Biochemist: The target is a helix-turn-helix transcriptional regulator from Bacillales: MDKKTIKCIRRAYGYTRGELAELLGVDSSTVSRWETGVYKVTRPMQQRVKETLNLTEEDLEHVQLVIMQQDILAQRFSQKSVNRKGVN

The starting antibody Fv, numbered sequentially along each chain, is: VH: QVQLVQSGAEVKETGESLNISCKVSGNSLTDYALSWVRQMPGNGLEWMGRIRIDRGSTNYRPSFQGHVTISADKSTSTAYLQWRSLKASDTAMYYCARVEKVEYYDVSVPLALDIWGQGTMVTVSS VL: EIVMTQSPLTLPVTPGAPASISCRSSQSSGFPGLPTFPDWYLQKPGQSPQLLIYLTSNRASGVPDRFSGSGSGTDFTLKISRVEAEDVGVYYCMQVSPSRDFGQGTRLEIK

Predicted complex (target, then binder):
Amino acid sequence: MDKKTIKCIRRAYGYTRGELAELLGVDSSTVSRWETGVYKVTRPMQQRVKETLNLTEEDLEHVQLVIMQQDILAQRFSQKSVNRKGVN
Amino acid sequence: QVQLVQSGAEVKETGESLNISCKVSGNSLTDYALSWVRQMPGNGLEWMGRIRIDRGSTNYRPSFQGHVTISADKSTSTAYLQWRSLKASDTAMYYCARVEKVEYYDVSVPLALDIWGQGTMVTVSS
Amino acid sequence: EIVMTQSPLTLPVTPGAPASISCRSSQSSGFPGLPTFPDWYLQKPGQSPQLLIYLTSNRASGVPDRFSGSGSGTDFTLKISRVEAEDVGVYYCMQVSPSRDFGQGTRLEIK
Repeated sequence: MDKKTIKCIRRAYGYTRGELAELLGVDSSTVSRWETGVYKVTRPMQQRVKETLNLTEEDLEHVQLVIMQQDILAQRFSQKSVNRKGVN
Repeated sequence: QVQLVQSGAEVKETGESLNISCKVSGNSLTDYALSWVRQMPGNGLEWMGRIRIDRGSTNYRPSFQGHVTISADKSTSTAYLQWRSLKASDTAMYYCARVEKVEYYDVSVPLALDIWGQGTMVTVSS
Repeated sequence: EIVMTQSPLTLPVTPGAPASISCRSSQSSGFPGLPTFPDWYLQKPGQSPQLLIYLTSNRASGVPDRFSGSGSGTDFTLKISRVEAEDVGVYYCMQVSPSRDFGQGTRLEIK
């Protein structure tokens, strides 16, 4: 679970970063540091996120599909030709 | 080129067991999932479930849970759809279809059903 | 479970004319607050289904550019700019993730 995934999930539920931090029982800055990439989301914390929000494997697959589609659209609007492999 | 080749048509009676197969030719199954899709006579398509070949995990539409079993054999690149006890309402065309996966940010993202088998007609008489 | 509702159920079209098929989902996603990205499939008479469009608007390999997909939220459309005889068949929209539900199908016929 990376920074884009945690951000997508948080926004889908309509939580602020502080609200998600409170729900997870972490410091108010921790979610912000995850989403900027300053902190890695640890495996125990990934499990805590999944349990707290009742996320299934199917839900997480859907989140990844949404992220991929958003990036495809952003690339089209940039008007640059980019290989699908190695984009980013 | 990848093809999905299904076992031949079946004529069965209510209460009999059945196992139909879907063999992947051309490429390994280890990087893909396979879905089974039912089409009852005169009706549309209905997704039944899928299997992830790399770990053998299955996901079923709830209405099929417990009625059918989806399995695979990695060594033969073959997936199976099995009934313990057929019903007359199991009369249908059954398709297997490959779920294409793409690697995106080191995550495997499932896409559409990009390759389909030719179908297996199953007829169940009472 | 998401119900995918297609309209029309039967679509007679003159050769060379445009065609438009609607697909509506009962909700925007099985996961709260996220969009859906349905696929489109064609089943020609006597054949297996084939993928036309994935993720709402992306053509599958080998699909002619006269096919296009669009939509957002709960409302999605497949368009054929100029219908050819080979386009006859039943068109299905499908949500692939997180639940997998086909529409009831739209039968395209040549007048």

Structural biologist: All structures and binding changes here are predicted by a computational model, not measured.

Biochemist: Is heavy Y105R + light P98S harmful or helpful to the complex?

Structural biologist: Helpful, by prediction, so this becomes the parent sequence. In CDR-H3, tyrosine hydrogen-bonds to target K4. Arginine puts a like charge near that lysine, but forms a salt bridge with target D2, hydrogen-bonds to Q64 and rests against I67. In CDR-L3, serine trades proline's contact with target H62 for a hydrogen bond to D59. Either mutation could supply the gain.

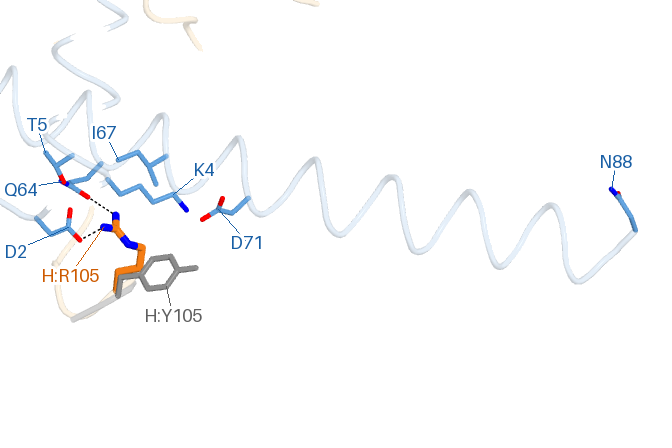
Heavy Y105R near target D2, K4, Q64 and I67, with the old side chain gray, the new one orange and target residues blue. The close-ups each come from a single predicted structure, whose polar contacts are dashed; the text counts only contacts that most of the models share.

Biochemist: What does light F37D + V96W + S97P do to the strength of the complex?

Structural biologist: It weakens it in the model, and the parent stays. Light F37, in CDR-L1, lies against target V66 and Q69, whereas aspartate only grazes Q69. Tryptophan finds little to hold, and proline still meets target H62. Replacing a ring with a short acid beside a hydrophobic valine is a plausible cost.

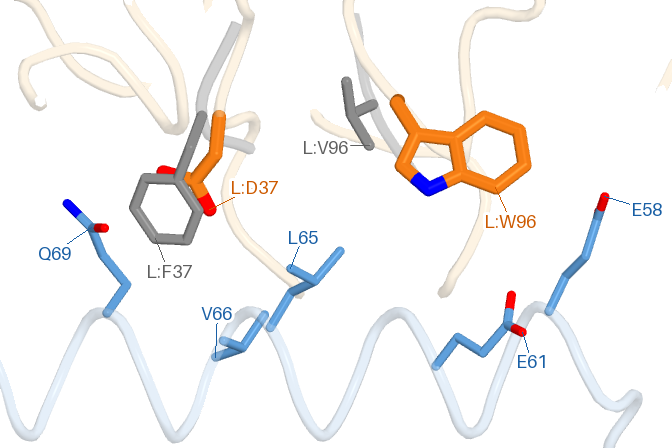
Light F37D and V96W with target E58, E61, L65, V66 and Q69.

Biochemist: Would heavy L111Y + light G33T + S98G bind any differently from the parent sequence?

Structural biologist: Yes, more weakly by prediction, so it is dropped. Glycine cannot make serine's side-chain hydrogen bond to target D59, and the other mutations enlarge residues that only skim the target. The model finds no reliable placement for this design, so the cause stays uncertain.

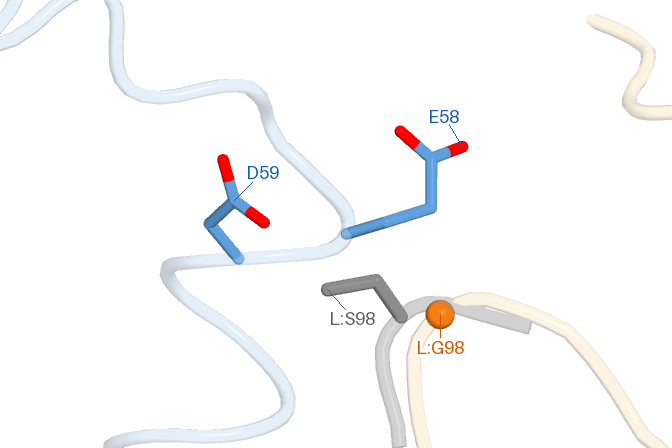
Light S98G beside target E58 and D59.

Biochemist: Following heavy R105N + light F31Y, how does the binder compare with the parent?

Structural biologist: It is predicted to bind worse and is not kept. Asparagine retains the hydrogen bond to target Q64 but loses the D2 salt bridge and the packing against K4 and I67. Light F31, in CDR-L1, nestles among target I9, A12, Y13, L55 and D59. Tyrosine instead hydrogen-bonds to D59 and leans on H62, perhaps because its hydroxyl suits that largely hydrophobic patch poorly.

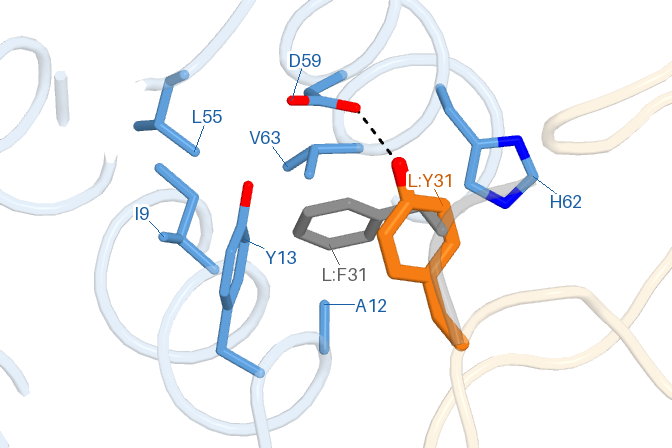
Light F31Y among target I9, A12, Y13, L55, D59 and H62.

Biochemist: Does heavy R52K + V109I harm or help?

Structural biologist: It helps in the prediction and becomes the parent sequence. In CDR-H2, lysine keeps the salt bridge to target E61, though here it loses arginine's link to E57. In CDR-H3, isoleucine meets the same target Q64, L65 and M68 as valine. Its extra carbon may fill that helical surface better, but the contacts do not settle which mutation matters.

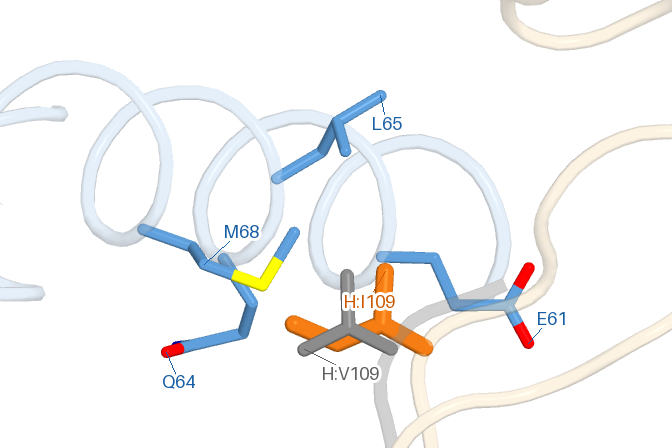
Heavy V109I against target Q64, L65 and M68.

Biochemist: What does light L34V + S98H do to the complex?

Structural biologist: It greatly weakens the modelled complex, so the parent stands. Light L34 spans target A12, H62, V63 and V66, while the shorter valine reaches only A12 and V66. Histidine preserves the hydrogen bond to target D59, which makes leucine's lost reach the likelier explanation.

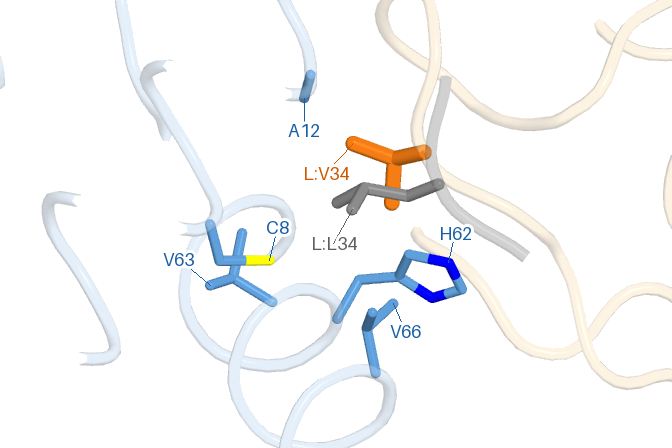
Light L34V with target A12, H62, V63 and V66.

Biochemist: Would heavy Y104I + L111I + light S98R change binding?

Structural biologist: Yes, it is expected to be much weaker, and is discarded. Heavy Y104 lies against target M68 and D71 and hydrogen-bonds to the latter. Isoleucine, with no polar group, keeps only M68. Heavy I111 has no lasting contact, and heavy R105 loses target Q64 and I67. Arginine's new salt bridge to target D59 apparently cannot offset this loosening of CDR-H3.

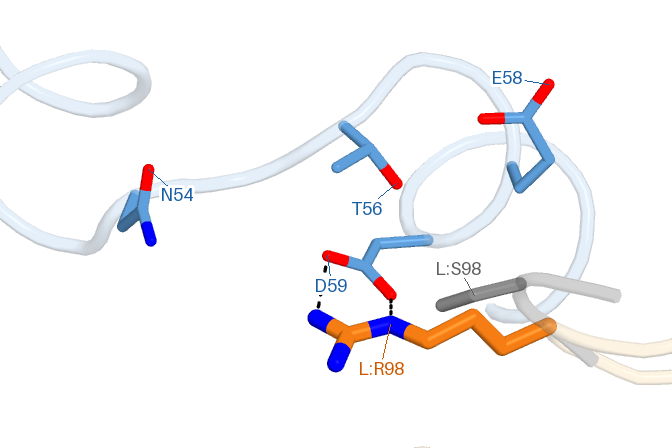
Light S98R near target E58 and D59.

Biochemist: How does heavy N59D + Y104M + light F31L compare with the parent?

Structural biologist: Predicted binding is far worse, so the parent remains. In CDR-H2, aspartate replaces a hydrogen bond to target E58 with a probably repulsive like charge. Methionine holds neither target M68 nor D71, and leucine loses the ring's contacts with I9 and V63. The whole binder also shifts, making blame hard to assign.

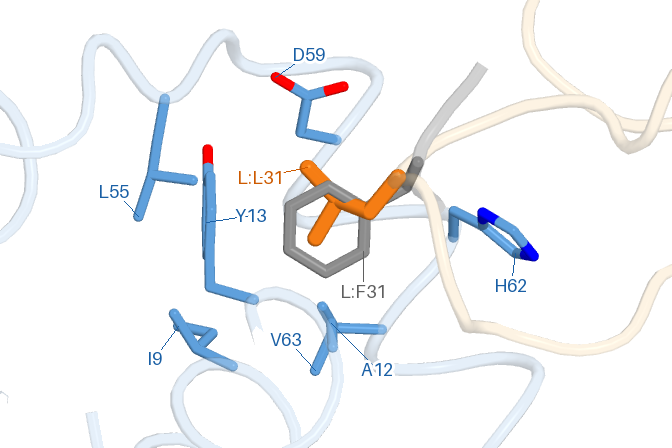
Light F31L among target I9, A12, Y13, L55, D59 and V63.

Biochemist: Is heavy L111W + light F31M helpful or harmful?

Structural biologist: Very harmful, the model says, and it is set aside. Tryptophan loses even leucine's faint contact with target L65 and M68, and heavy I109 lets go of M68 too. Methionine keeps most of phenylalanine's neighbours, except target A12. The bulky tryptophan may disturb CDR-H3, or a flexible chain may substitute poorly for a rigid ring.

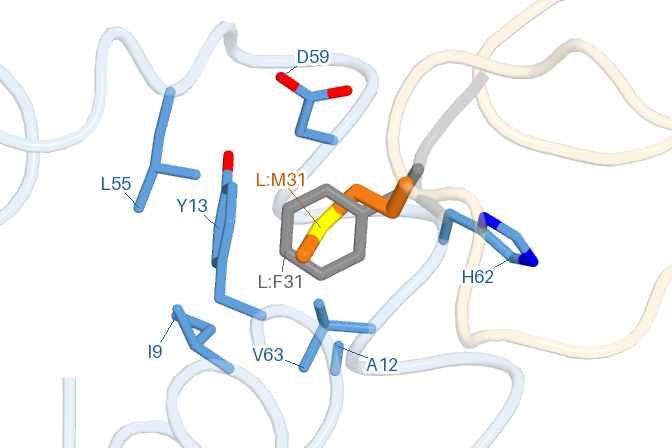
Light F31M among target I9, A12, Y13, L55, D59 and V63.

Biochemist: What is the effect of heavy Y104H + light G33N + F37Q?

Structural biologist: It strengthens the predicted complex and becomes the parent sequence. Histidine, a polar ring like tyrosine, keeps target M68 and the D71 hydrogen bond. Where glycine only brushed target A12, asparagine settles against it with a backbone-to-backbone hydrogen bond. Glutamine gives up target L65 but, unlike the earlier aspartate, retains V66 and Q69. Light L55, S57 and N58 in CDR-L2 also gain hydrogen bonds to Q69. The credit belongs to the combination.

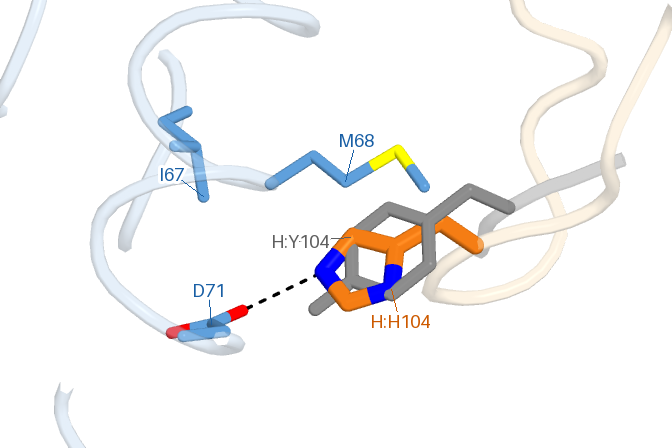
Heavy Y104H beside target I67, M68 and D71.

Biochemist: Would heavy P110A + light P35N bind differently?

Structural biologist: Yes, far more weakly in the model, so both prolines stay. Heavy P110 rests on target E61, a contact alanine loses. Light P35 sits against target V66 and makes a backbone hydrogen bond to H62, while asparagine hardly reaches either. Proline restricts the backbone, so these two may also hold their loops in shape.

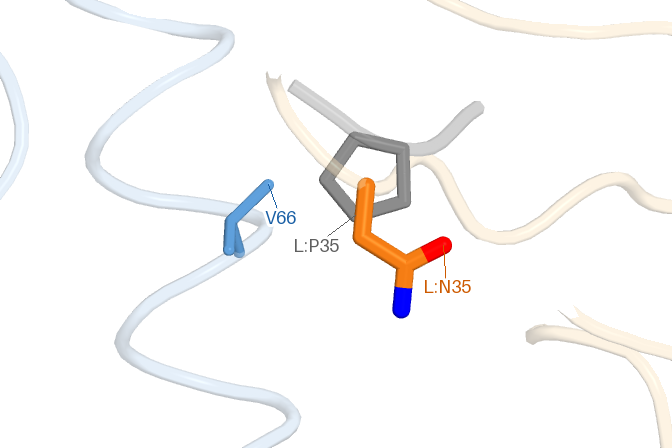
Light P35N next to target V66.

Biochemist: After heavy I109E + light S29G + S57K, how does the binder fare?

Structural biologist: It is predicted to bind far worse and is dropped. No trustworthy arrangement emerges, so I can only reason from the parent. Glutamate would put a charge against hydrophobic target L65 and M68, and lysine replaces a serine that hydrogen-bonds to Q69. Light S29 only grazes target H62.

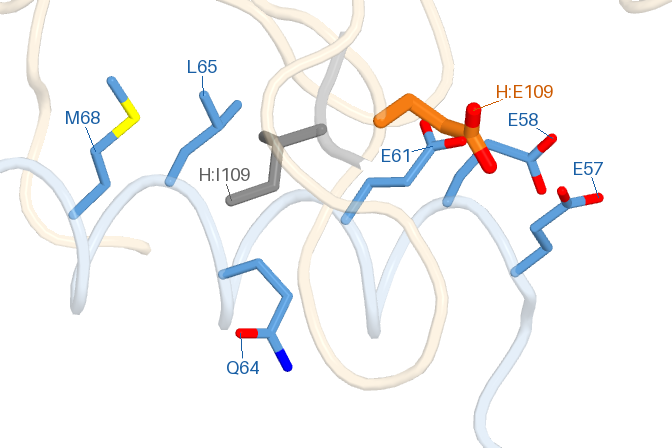
Heavy I109E, laid onto the parent's pose, with target E61, Q64, L65 and M68.

Biochemist: Is heavy V102I + L111F harmful or helpful?

Structural biologist: Harmful, by prediction, leaving the parent unchanged. Both CDR-H3 positions touch target M68 before and after, so the contacts do not explain the loss. The added bulk finds no new partner.

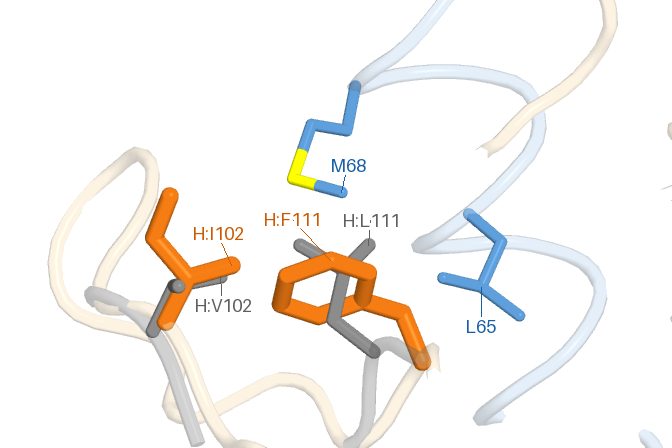
Heavy L111F and V102I near target L65 and M68.

Biochemist: What does heavy L111I + light G30V + S97A do to the complex?

Structural biologist: It weakens it in the model and is not carried forward. Isoleucine adds target L65 to its M68 contact, valine skims Y13 and D59, and alanine meets H62 as serine does. Light S98 swaps packing on target E58 for a hydrogen bond to D59. None of this clearly accounts for the decline.

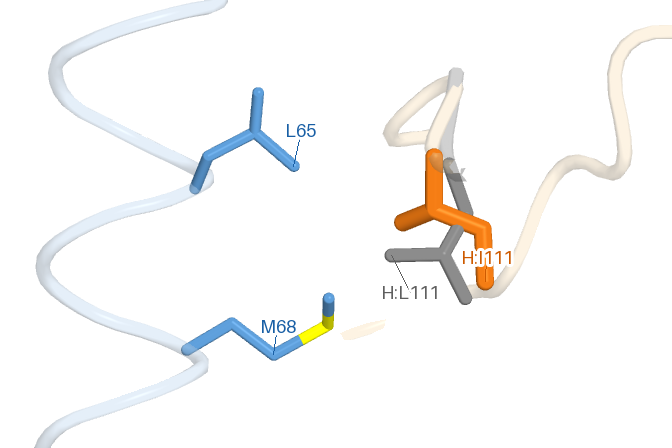
Heavy L111I near target L65 and M68.

Biochemist: Would heavy A33I + R55E + light S29L bind any differently?

Structural biologist: Yes, much more weakly by prediction, so the parent is retained. Reversing the charge at heavy 55, in CDR-H2, removes a salt bridge to target E57, and heavy K52 loses its bridge to E61. Heavy I33 and light L29 add no real contact. An acid facing this acidic stretch is the likeliest cause.

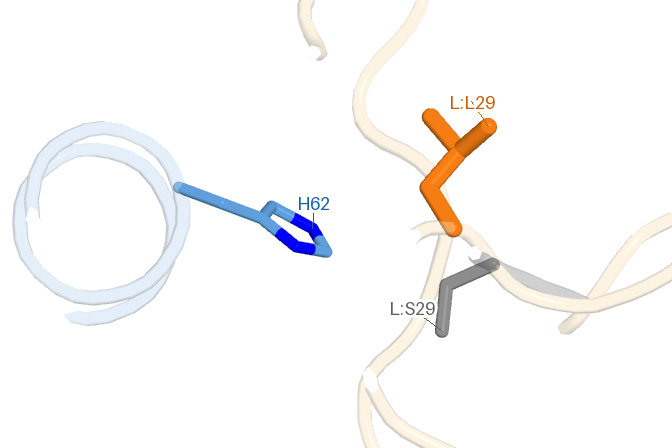
Light S29L beside target H62.

Biochemist: Which design is best overall?

Structural biologist: The one carrying heavy R52K + Y104H + Y105R + V109I and light G33N + F37Q + P98S. It is predicted to bind far better than the start, with moderate confidence in its interface: VH: QVQLVQSGAEVKETGESLNISCKVSGNSLTDYALSWVRQMPGNGLEWMGRIKIDRGSTNYRPSFQGHVTISADKSTSTAYLQWRSLKASDTAMYYCARVEKVEHRDVSIPLALDIWGQGTMVTVSS VL: EIVMTQSPLTLPVTPGAPASISCRSSQSSGFPNLPTQPDWYLQKPGQSPQLLIYLTSNRASGVPDRFSGSGSGTDFTLKISRVEAEDVGVYYCMQVSSSRDFGQGTRLEIK

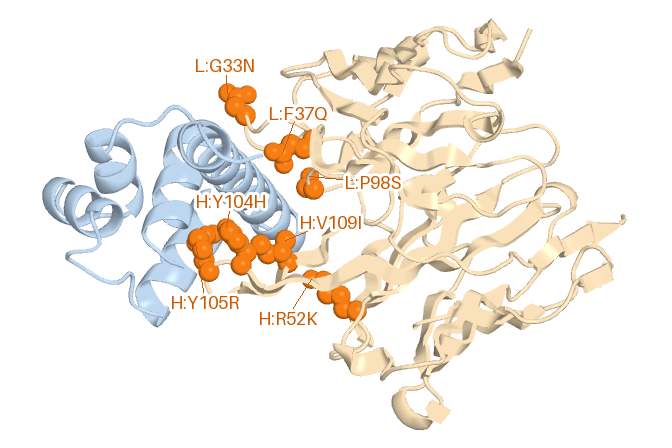
The final complex, with the target pale blue, the binder pale orange and side chains that differ from the start as orange spheres.

Biochemist: What does this target want from a binder?

Structural biologist: Mutations were always combined, so single-position preferences are inferences. The predictions favor positive charge at heavy 50, 52 and 55, facing target E57 and E61, and arginine at heavy 105, reaching D2. They favor hydrophobic cover for the helix bearing target L65, V66 and M68, from heavy V102, I109 and L111 and light L34, with light F31 against target Y13 and L55.

Polar partners complete the interface: a hydrogen-bonding ring at heavy 104 for target D71, light N33 against A12, light Q37 and CDR-L2 around Q69, and a small serine at light 98 beside E58 and D59.

The predictions argue against acids at heavy 55, 59 or 109 or light 37, aromatic bulk at heavy 111, shortening light L34, and replacing light F31 or the prolines at heavy 110 and light 35.